# Changing a nanobody against a cyanobacterial DUF4351 protein

The target is a DUF4351 domain-containing protein from Cyanobacteriota, possibly just one domain of it. The site combines helical surface with neighbouring strands and loops. The binder is a 126-residue nanobody (VHH).

Target sequence: MTPAVVKPSSWLTTGIRVEKVNNLNLFKFTDELGLRMQELLDKKKADSLTPEEAAQLEAIGELDVIFSYINAIIASQA

Starting nanobody: QVQLQESGGGLVQAGGSLTLSCAVSGLTFDIKVMGWFRQAPGKEREFVAAIYVSFGIDYYTDSVKGRFTISRDNAKNTVFLQMNSLKPEDTAVYYCAAAIFYFGRIYLGDDAYDYWGQGTQVTVSS

The two are predicted to dock like this:
Amino acid sequence: MTPAVVKPSSWLTTGIRVEKVNNLNLFKFTDELGLRMQELLDKKKADSLTPEEAAQLEAIGELDVIFSYINAIIASQA
Amino acid sequence: QVQLQESGGGLVQAGGSLTLSCAVSGLTFDIKVMGWFRQAPGKEREFVAAIYVSFGIDYYTDSVKGRFTISRDNAKNTVFLQMNSLKPEDTAVYYCAAAIFYFGRIYLGDDAYDYWGQGTQVTVSS
């Protein structure tokens, strides 16, 4: 049995949107992905995160870092 | 729980300089973004500058570009706003803000920040 692989890229089409702020096109999480991340962080604080949920949180966290970096670059060059 | 305390405000003549400091305490988590906002009398609080801590990337509102610099010390306890070539329109209460999660947010808005300082007054006379 191959263990499930949670890839950050699996969230791209449903979890990322573009929003125009101060004439900049910046990326943010959809409400759904933001709520999922909040749910997983709450479980982490309660020490109730399953291994699968930990993998999900890690993948969402990688997306967060990547798009936060891209937004920072866009904003710094404007 | 994070606590922020600004200092360094005061009265300064137009063309002068000030350095604001923001002391960060109570921190057990990595801070992701630090920001400076300001609120002039009768106006809404507005974005001034932010730094993405881990990336070392900063950005500024148009009216302060080239004059203000946000920075952070290596110990991660203090964030600075160096303000040069000050103008009377820079007069405001300046607030430090911190976010402990990126959370897929856009850090040009004050609703993206989790913790706020009490503010420090900067007054620029002509």

Nothing here has been assayed: all structures and effects on binding are model predictions. Numbering is sequential along each chain rather than by an antibody scheme. Each trial changes the parent, the best nanobody so far, and a variant replaces it only if predicted to do better.

## Trial 1: F103->G

Next to the parent, the F103->G variant is predicted to bind worse. The binder's F103, in CDR3, rests against target M37, Q38 and L41, while its backbone hydrogen-bonds to target D64. The variant has no reliable pose. Glycine probably costs both nonpolar packing and loop rigidity.

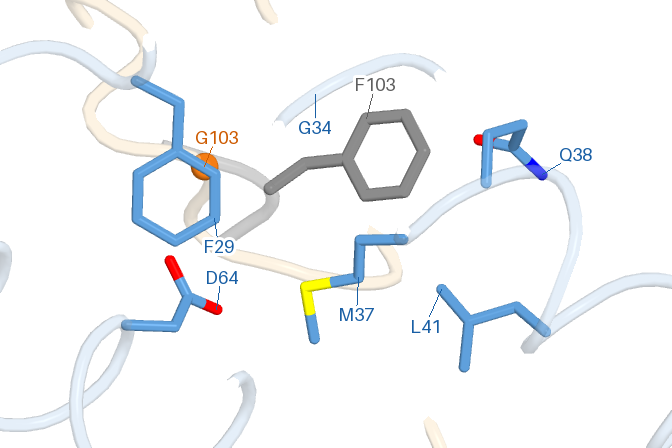
F103->G near target M37, Q38, L41 and D64, with the old side chain gray, the new one orange and target residues blue. Only one of the repeated predictions is pictured each time, with dashes for its possible hydrogen bonds; the text goes by what most predictions agree on, which may be fewer bonds.

## Trial 2: L108->G

Introducing L108->G decreases the predicted affinity. This CDR3 leucine lies against target V21 and N22. With glycine the placement becomes uncertain, plausibly because nothing is left to cover the hydrophobic valine.

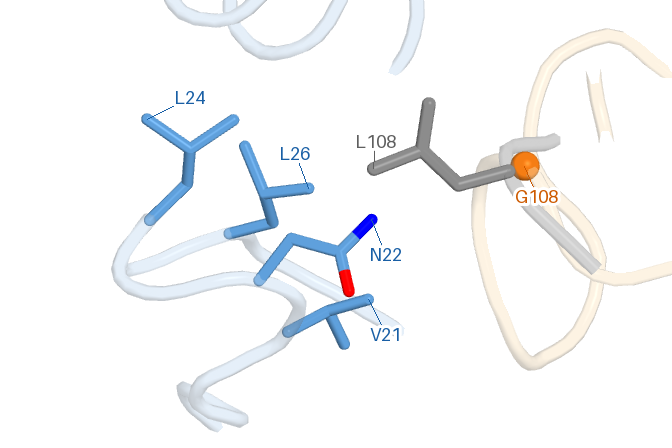
L108->G overlaid on the parent's pose, near target V21 and N22.

## Trial 3: Y52->M, I57->L, F103->Y

The computed effect of Y52->M, I57->L and F103->Y is negative. In the parent's CDR2, Y52 meets target S68 and A72, and I57 meets target Y69, A72 and I73. Both are reshaped, while binder 103 gains a hydroxyl near a largely nonpolar patch. No dependable pose emerges, and any of the three could be responsible.

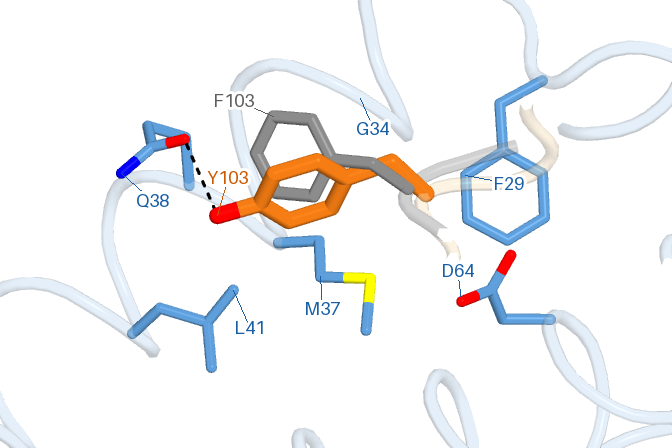
F103->Y near target M37, Q38 and L41.

## Trial 4: Y52->N, R105->D, L108->Y

Together, Y52->N, R105->D and L108->Y compromise the modelled affinity. A small amide replaces the CDR2 ring, a bulky ring replaces the leucine beside target V21, and CDR3 position 105, which only grazes target N71, reverses charge. The complex is too uncertain to separate these effects.

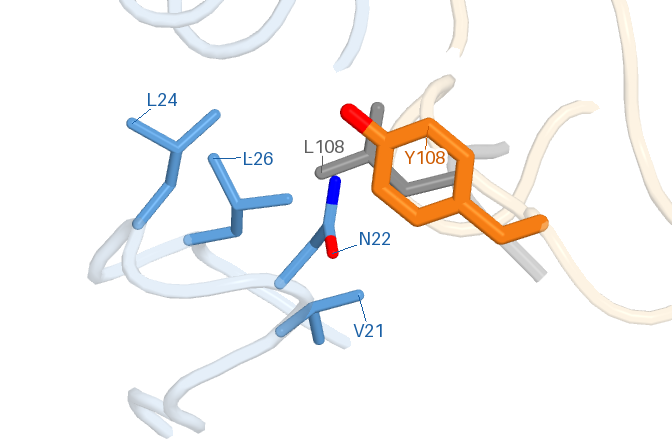
L108->Y near target V21, N22 and L26.

## Trial 5: F55->N, Y102->G, R105->D

In silico, F55->N, Y102->G and R105->D should lower affinity. The binder's F55, in CDR2, covers target V65, S68 and Y69, and Y102, in CDR3, covers target D64, V65 and S68. Removing both rings may leave this helix too bare, and the new aspartate could repel target D64. Without a trustworthy pose, both remain guesses.

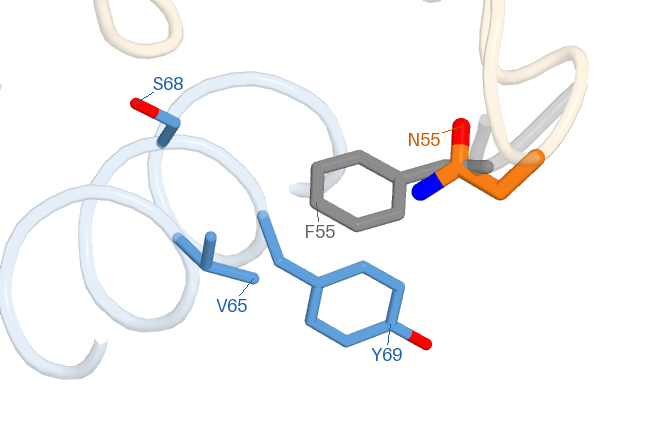
F55->N overlaid on the parent's pose, near target V65, S68 and Y69.

## Trial 6: F55->M, F103->N, G104->V

Compared with the parent, the variant with F55->M, F103->N and G104->V is expected to bind worse. The binder's G104 hydrogen-bonds through its backbone to target D64 and to the backbone of target F29. Valine could crowd that close approach, but two aromatic contacts are also replaced, so the unsettled pose has no single clear cause.

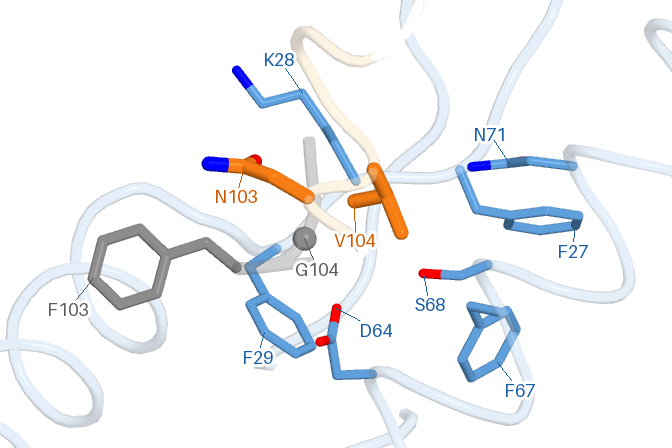
G104->V and F103->N near target F27, F29 and D64.

## Trial 7: V53->W, F55->W, Y102->G

Introducing V53->W, F55->W and Y102->G greatly increases the predicted affinity, and this variant becomes the parent. Binder W55 keeps target S68 and Y69 but leaves V65. G102 merely brushes target D64, and CDR2 position 53 makes no lasting contact before or after.

Target D64 also switches partners: it loses its hydrogen bond to the binder's F103 backbone and gains a salt bridge with K32 in CDR1. Removing the tyrosine may give that lysine room, though none of the three changes is tested alone.

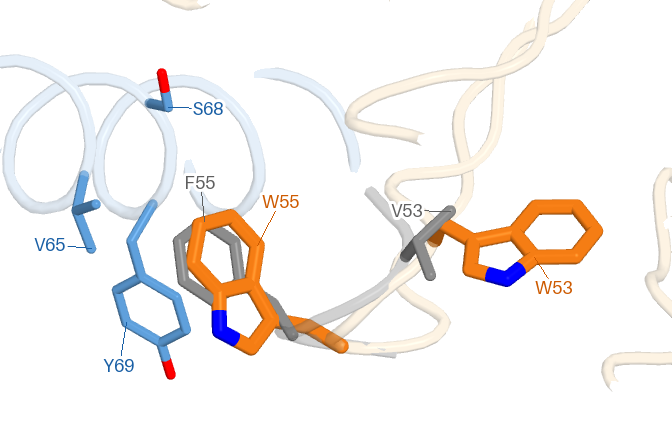
F55->W and V53->W, with target V65, S68 and Y69.

## Trial 8: F103->I

The computed effect of F103->I is strongly negative. The parent's ring still spans target M37, Q38 and L41, whereas the variant cannot be placed with confidence. Isoleucine is hydrophobic too, but its shorter, branched shape may fit poorly in this particular parent.

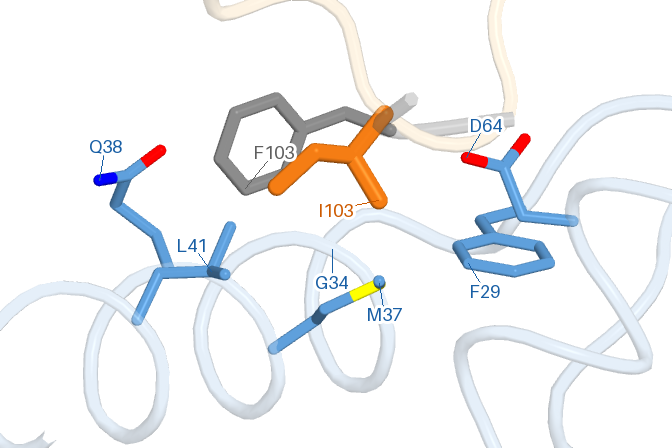
F103->I near target M37, Q38 and L41.

## Trial 9: I106->R

With I106->R, the modelled affinity is severely compromised. This CDR3 isoleucine nestles against target V21, L26, F27 and K28. Arginine brings a positive charge to greasy strand residues and a lysine, a likely reason no convincing pose is found.

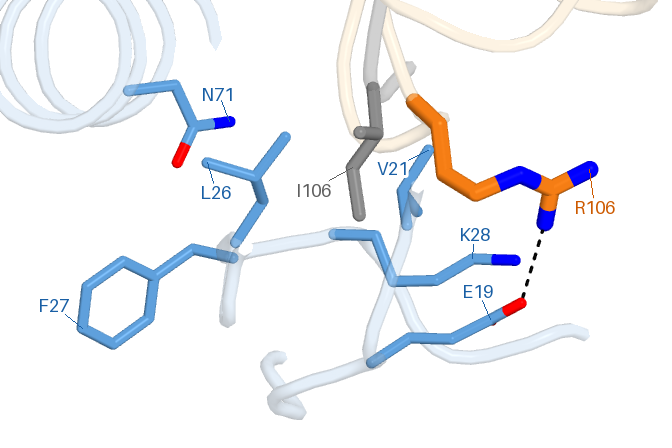
I106->R near target V21, L26, F27 and K28.

## Trial 10: I57->R

In silico, I57->R should lower affinity sharply. The binder's isoleucine sits against target Y69, A72 and I73, a hydrophobic helix face. The variant's position is unresolved, probably because a long, charged side chain is costly to bury there.

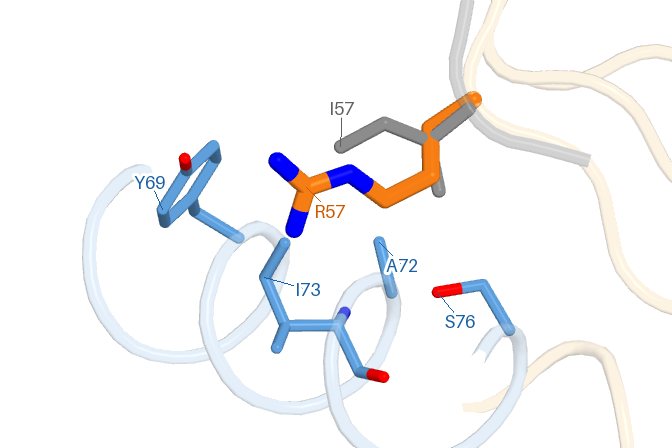
I57->R overlaid on the parent's pose, near target Y69, A72 and I73.

## Trial 11: Y52->M

Next to the parent, the Y52->M variant is predicted to bind far worse. The binder's tyrosine lies over target S68 and A72, small residues that let a flat ring approach the helix closely. Flexible methionine may not reproduce that fit, and it yields no reliable pose.

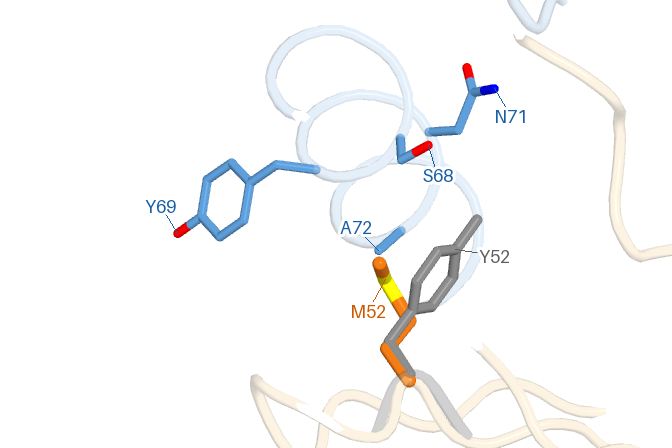
Y52->M overlaid on the parent's pose, near target S68 and A72.

## Trial 12: I57->V

Introducing I57->V greatly decreases the predicted affinity. Valine keeps isoleucine's branching and is just one carbon smaller, yet the placement over target Y69, A72 and I73 becomes uncertain. This spot seems to need the right size as well as hydrophobicity.

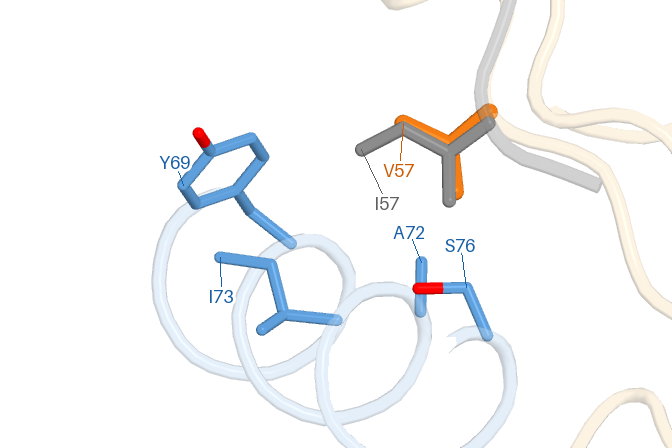
I57->V near target Y69, A72 and I73.

## Trial 13: Y52->R, I57->L, Y107->F

The computed effect of Y52->R, I57->L and Y107->F is strongly negative, with no credible pose. Binder Y107, in CDR3, has no persistent target contact. The likelier causes are the added charge and altered branching at binder 52 and 57, which flank target A72 and have each proved sensitive alone.

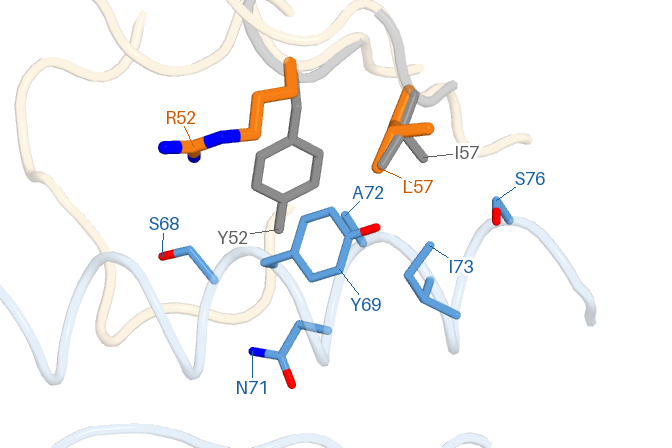
I57->L and Y52->R overlaid on the parent's pose, near target S68, Y69, A72 and I73.

## Trial 14: W55->L, G102->M, Y107->L

Combined, W55->L, G102->M and Y107->L badly compromise the expected affinity. Leucine offers less surface to target S68 and Y69 than tryptophan, and methionine might obstruct the binder's K32 near target D64. Binder 107 could matter for loop shape. The pose is too doubtful to distinguish these ideas.

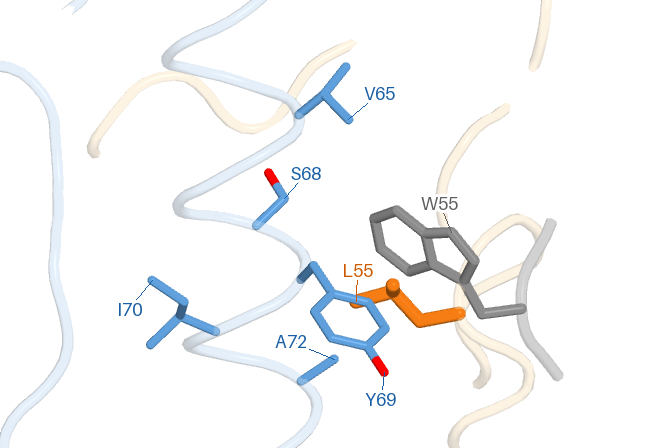
W55->L overlaid on the parent's pose, near target S68 and Y69.

## Trial 15: D58->R, Y59->I, F103->I

In silico, D58->R, Y59->I and F103->I should raise affinity, so all three carry forward. In CDR2, R58 skims target S76 as the aspartate did, and I59 keeps the tyrosine's contacts with target A75 and S76. Binder I103 retains only target M37, and Y52 loses target S68.

These contacts don't explain the gain. F103->I alone fares far worse in the same parent, so one or both CDR2 changes apparently compensate for it or alter how it fits.

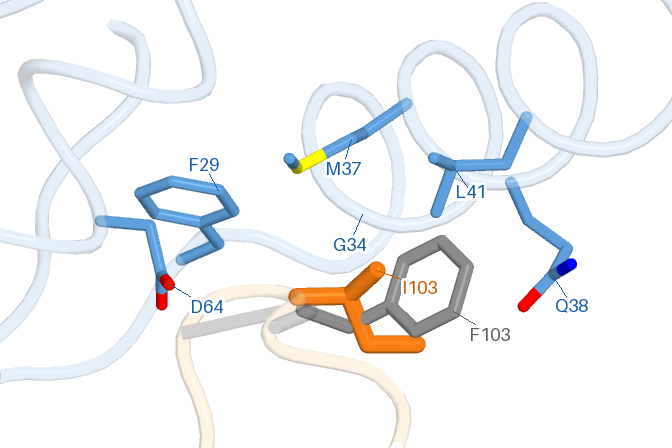
F103->I beside target M37, Q38 and L41.

## Trial 16: I57->T, I103->V, Y107->P

Against the new parent, the variant with I57->T, I103->V and Y107->P is predicted to bind far worse and lacks a dependable pose. Threonine makes binder 57 smaller and more polar, which fits the valine result. Shortening binder 103 beside target M37 may contribute, as may a backbone-constraining proline where Y107 lightly touches target S68.

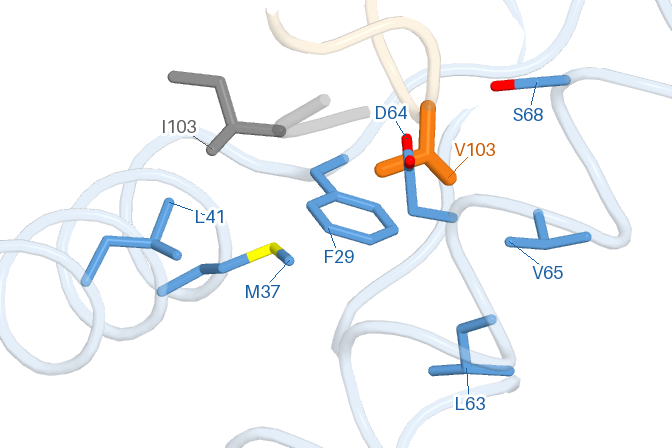
I103->V overlaid on the parent's pose, near target F29, M37 and L41.

## Trial 17: R105->K

Introducing R105->K increases the predicted affinity, and the change is kept. The binder's arginine only grazes target N71, while lysine keeps the charge and brushes target F27 as well. Such faint contacts hardly account for the improvement.

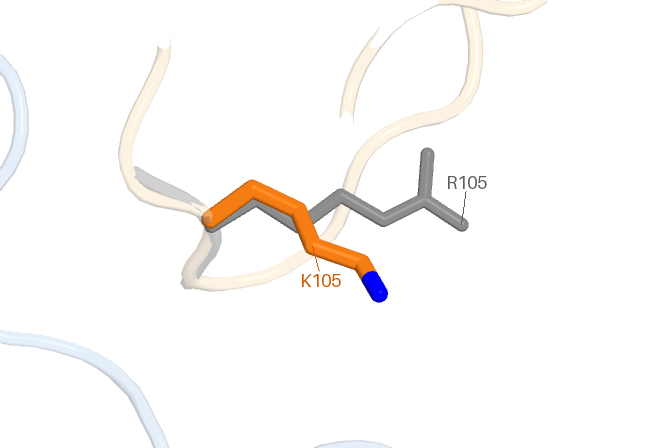
R105->K, with no target residue close enough to be drawn.

## The resulting design

The best design carries V53->W, F55->W, D58->R, Y59->I, Y102->G, F103->I and R105->K. It is predicted to bind far better than the start, with a confidently modelled interface.

Final nanobody: QVQLQESGGGLVQAGGSLTLSCAVSGLTFDIKVMGWFRQAPGKEREFVAAIYWSWGIRIYTDSVKGRFTISRDNAKNTVFLQMNSLKPEDTAVYYCAAAIFGIGKIYLGDDAYDYWGQGTQVTVSS

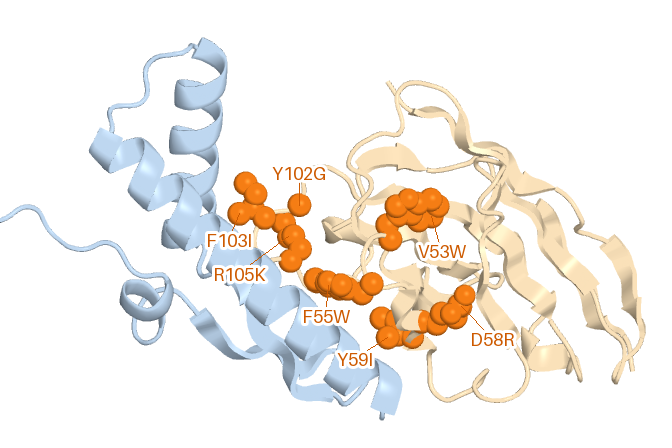
The whole final complex, with the target pale blue, the binder pale orange and side chains that differ from the start as orange spheres.

## What this target wants from a binder

On the target helix running through S68 to S76, the predictions favor close nonpolar packing from CDR2. Keep tyrosine at binder 52 over target A72, and isoleucine at 57 against target Y69, A72 and I73. A large aromatic at binder 55 and isoleucine at 59 complete that face, though their support comes from combined changes.

From CDR3, they favor aliphatic side chains on the target's strands: I106 against V21, L26, F27 and K28, and L108 against V21, N22 and L26. Binder 103 suits a hydrophobic residue, with the best shape depending on context. In the final design, isoleucine there meets target F29, M37 and Q38. Lysine is preferred to arginine at binder 105.

The modelled polar anchors are also worth preserving. Binder K32 pairs with target D64, possibly helped by glycine at binder 102. The backbone of binder G104 bonds to target F29 and D64, and framework K65 bonds to the backbone of target A78.

The predictions argue against arginine at binder 57 or 106, glycine at 103 or 108, and even modest-looking swaps such as I57->V or Y52->M.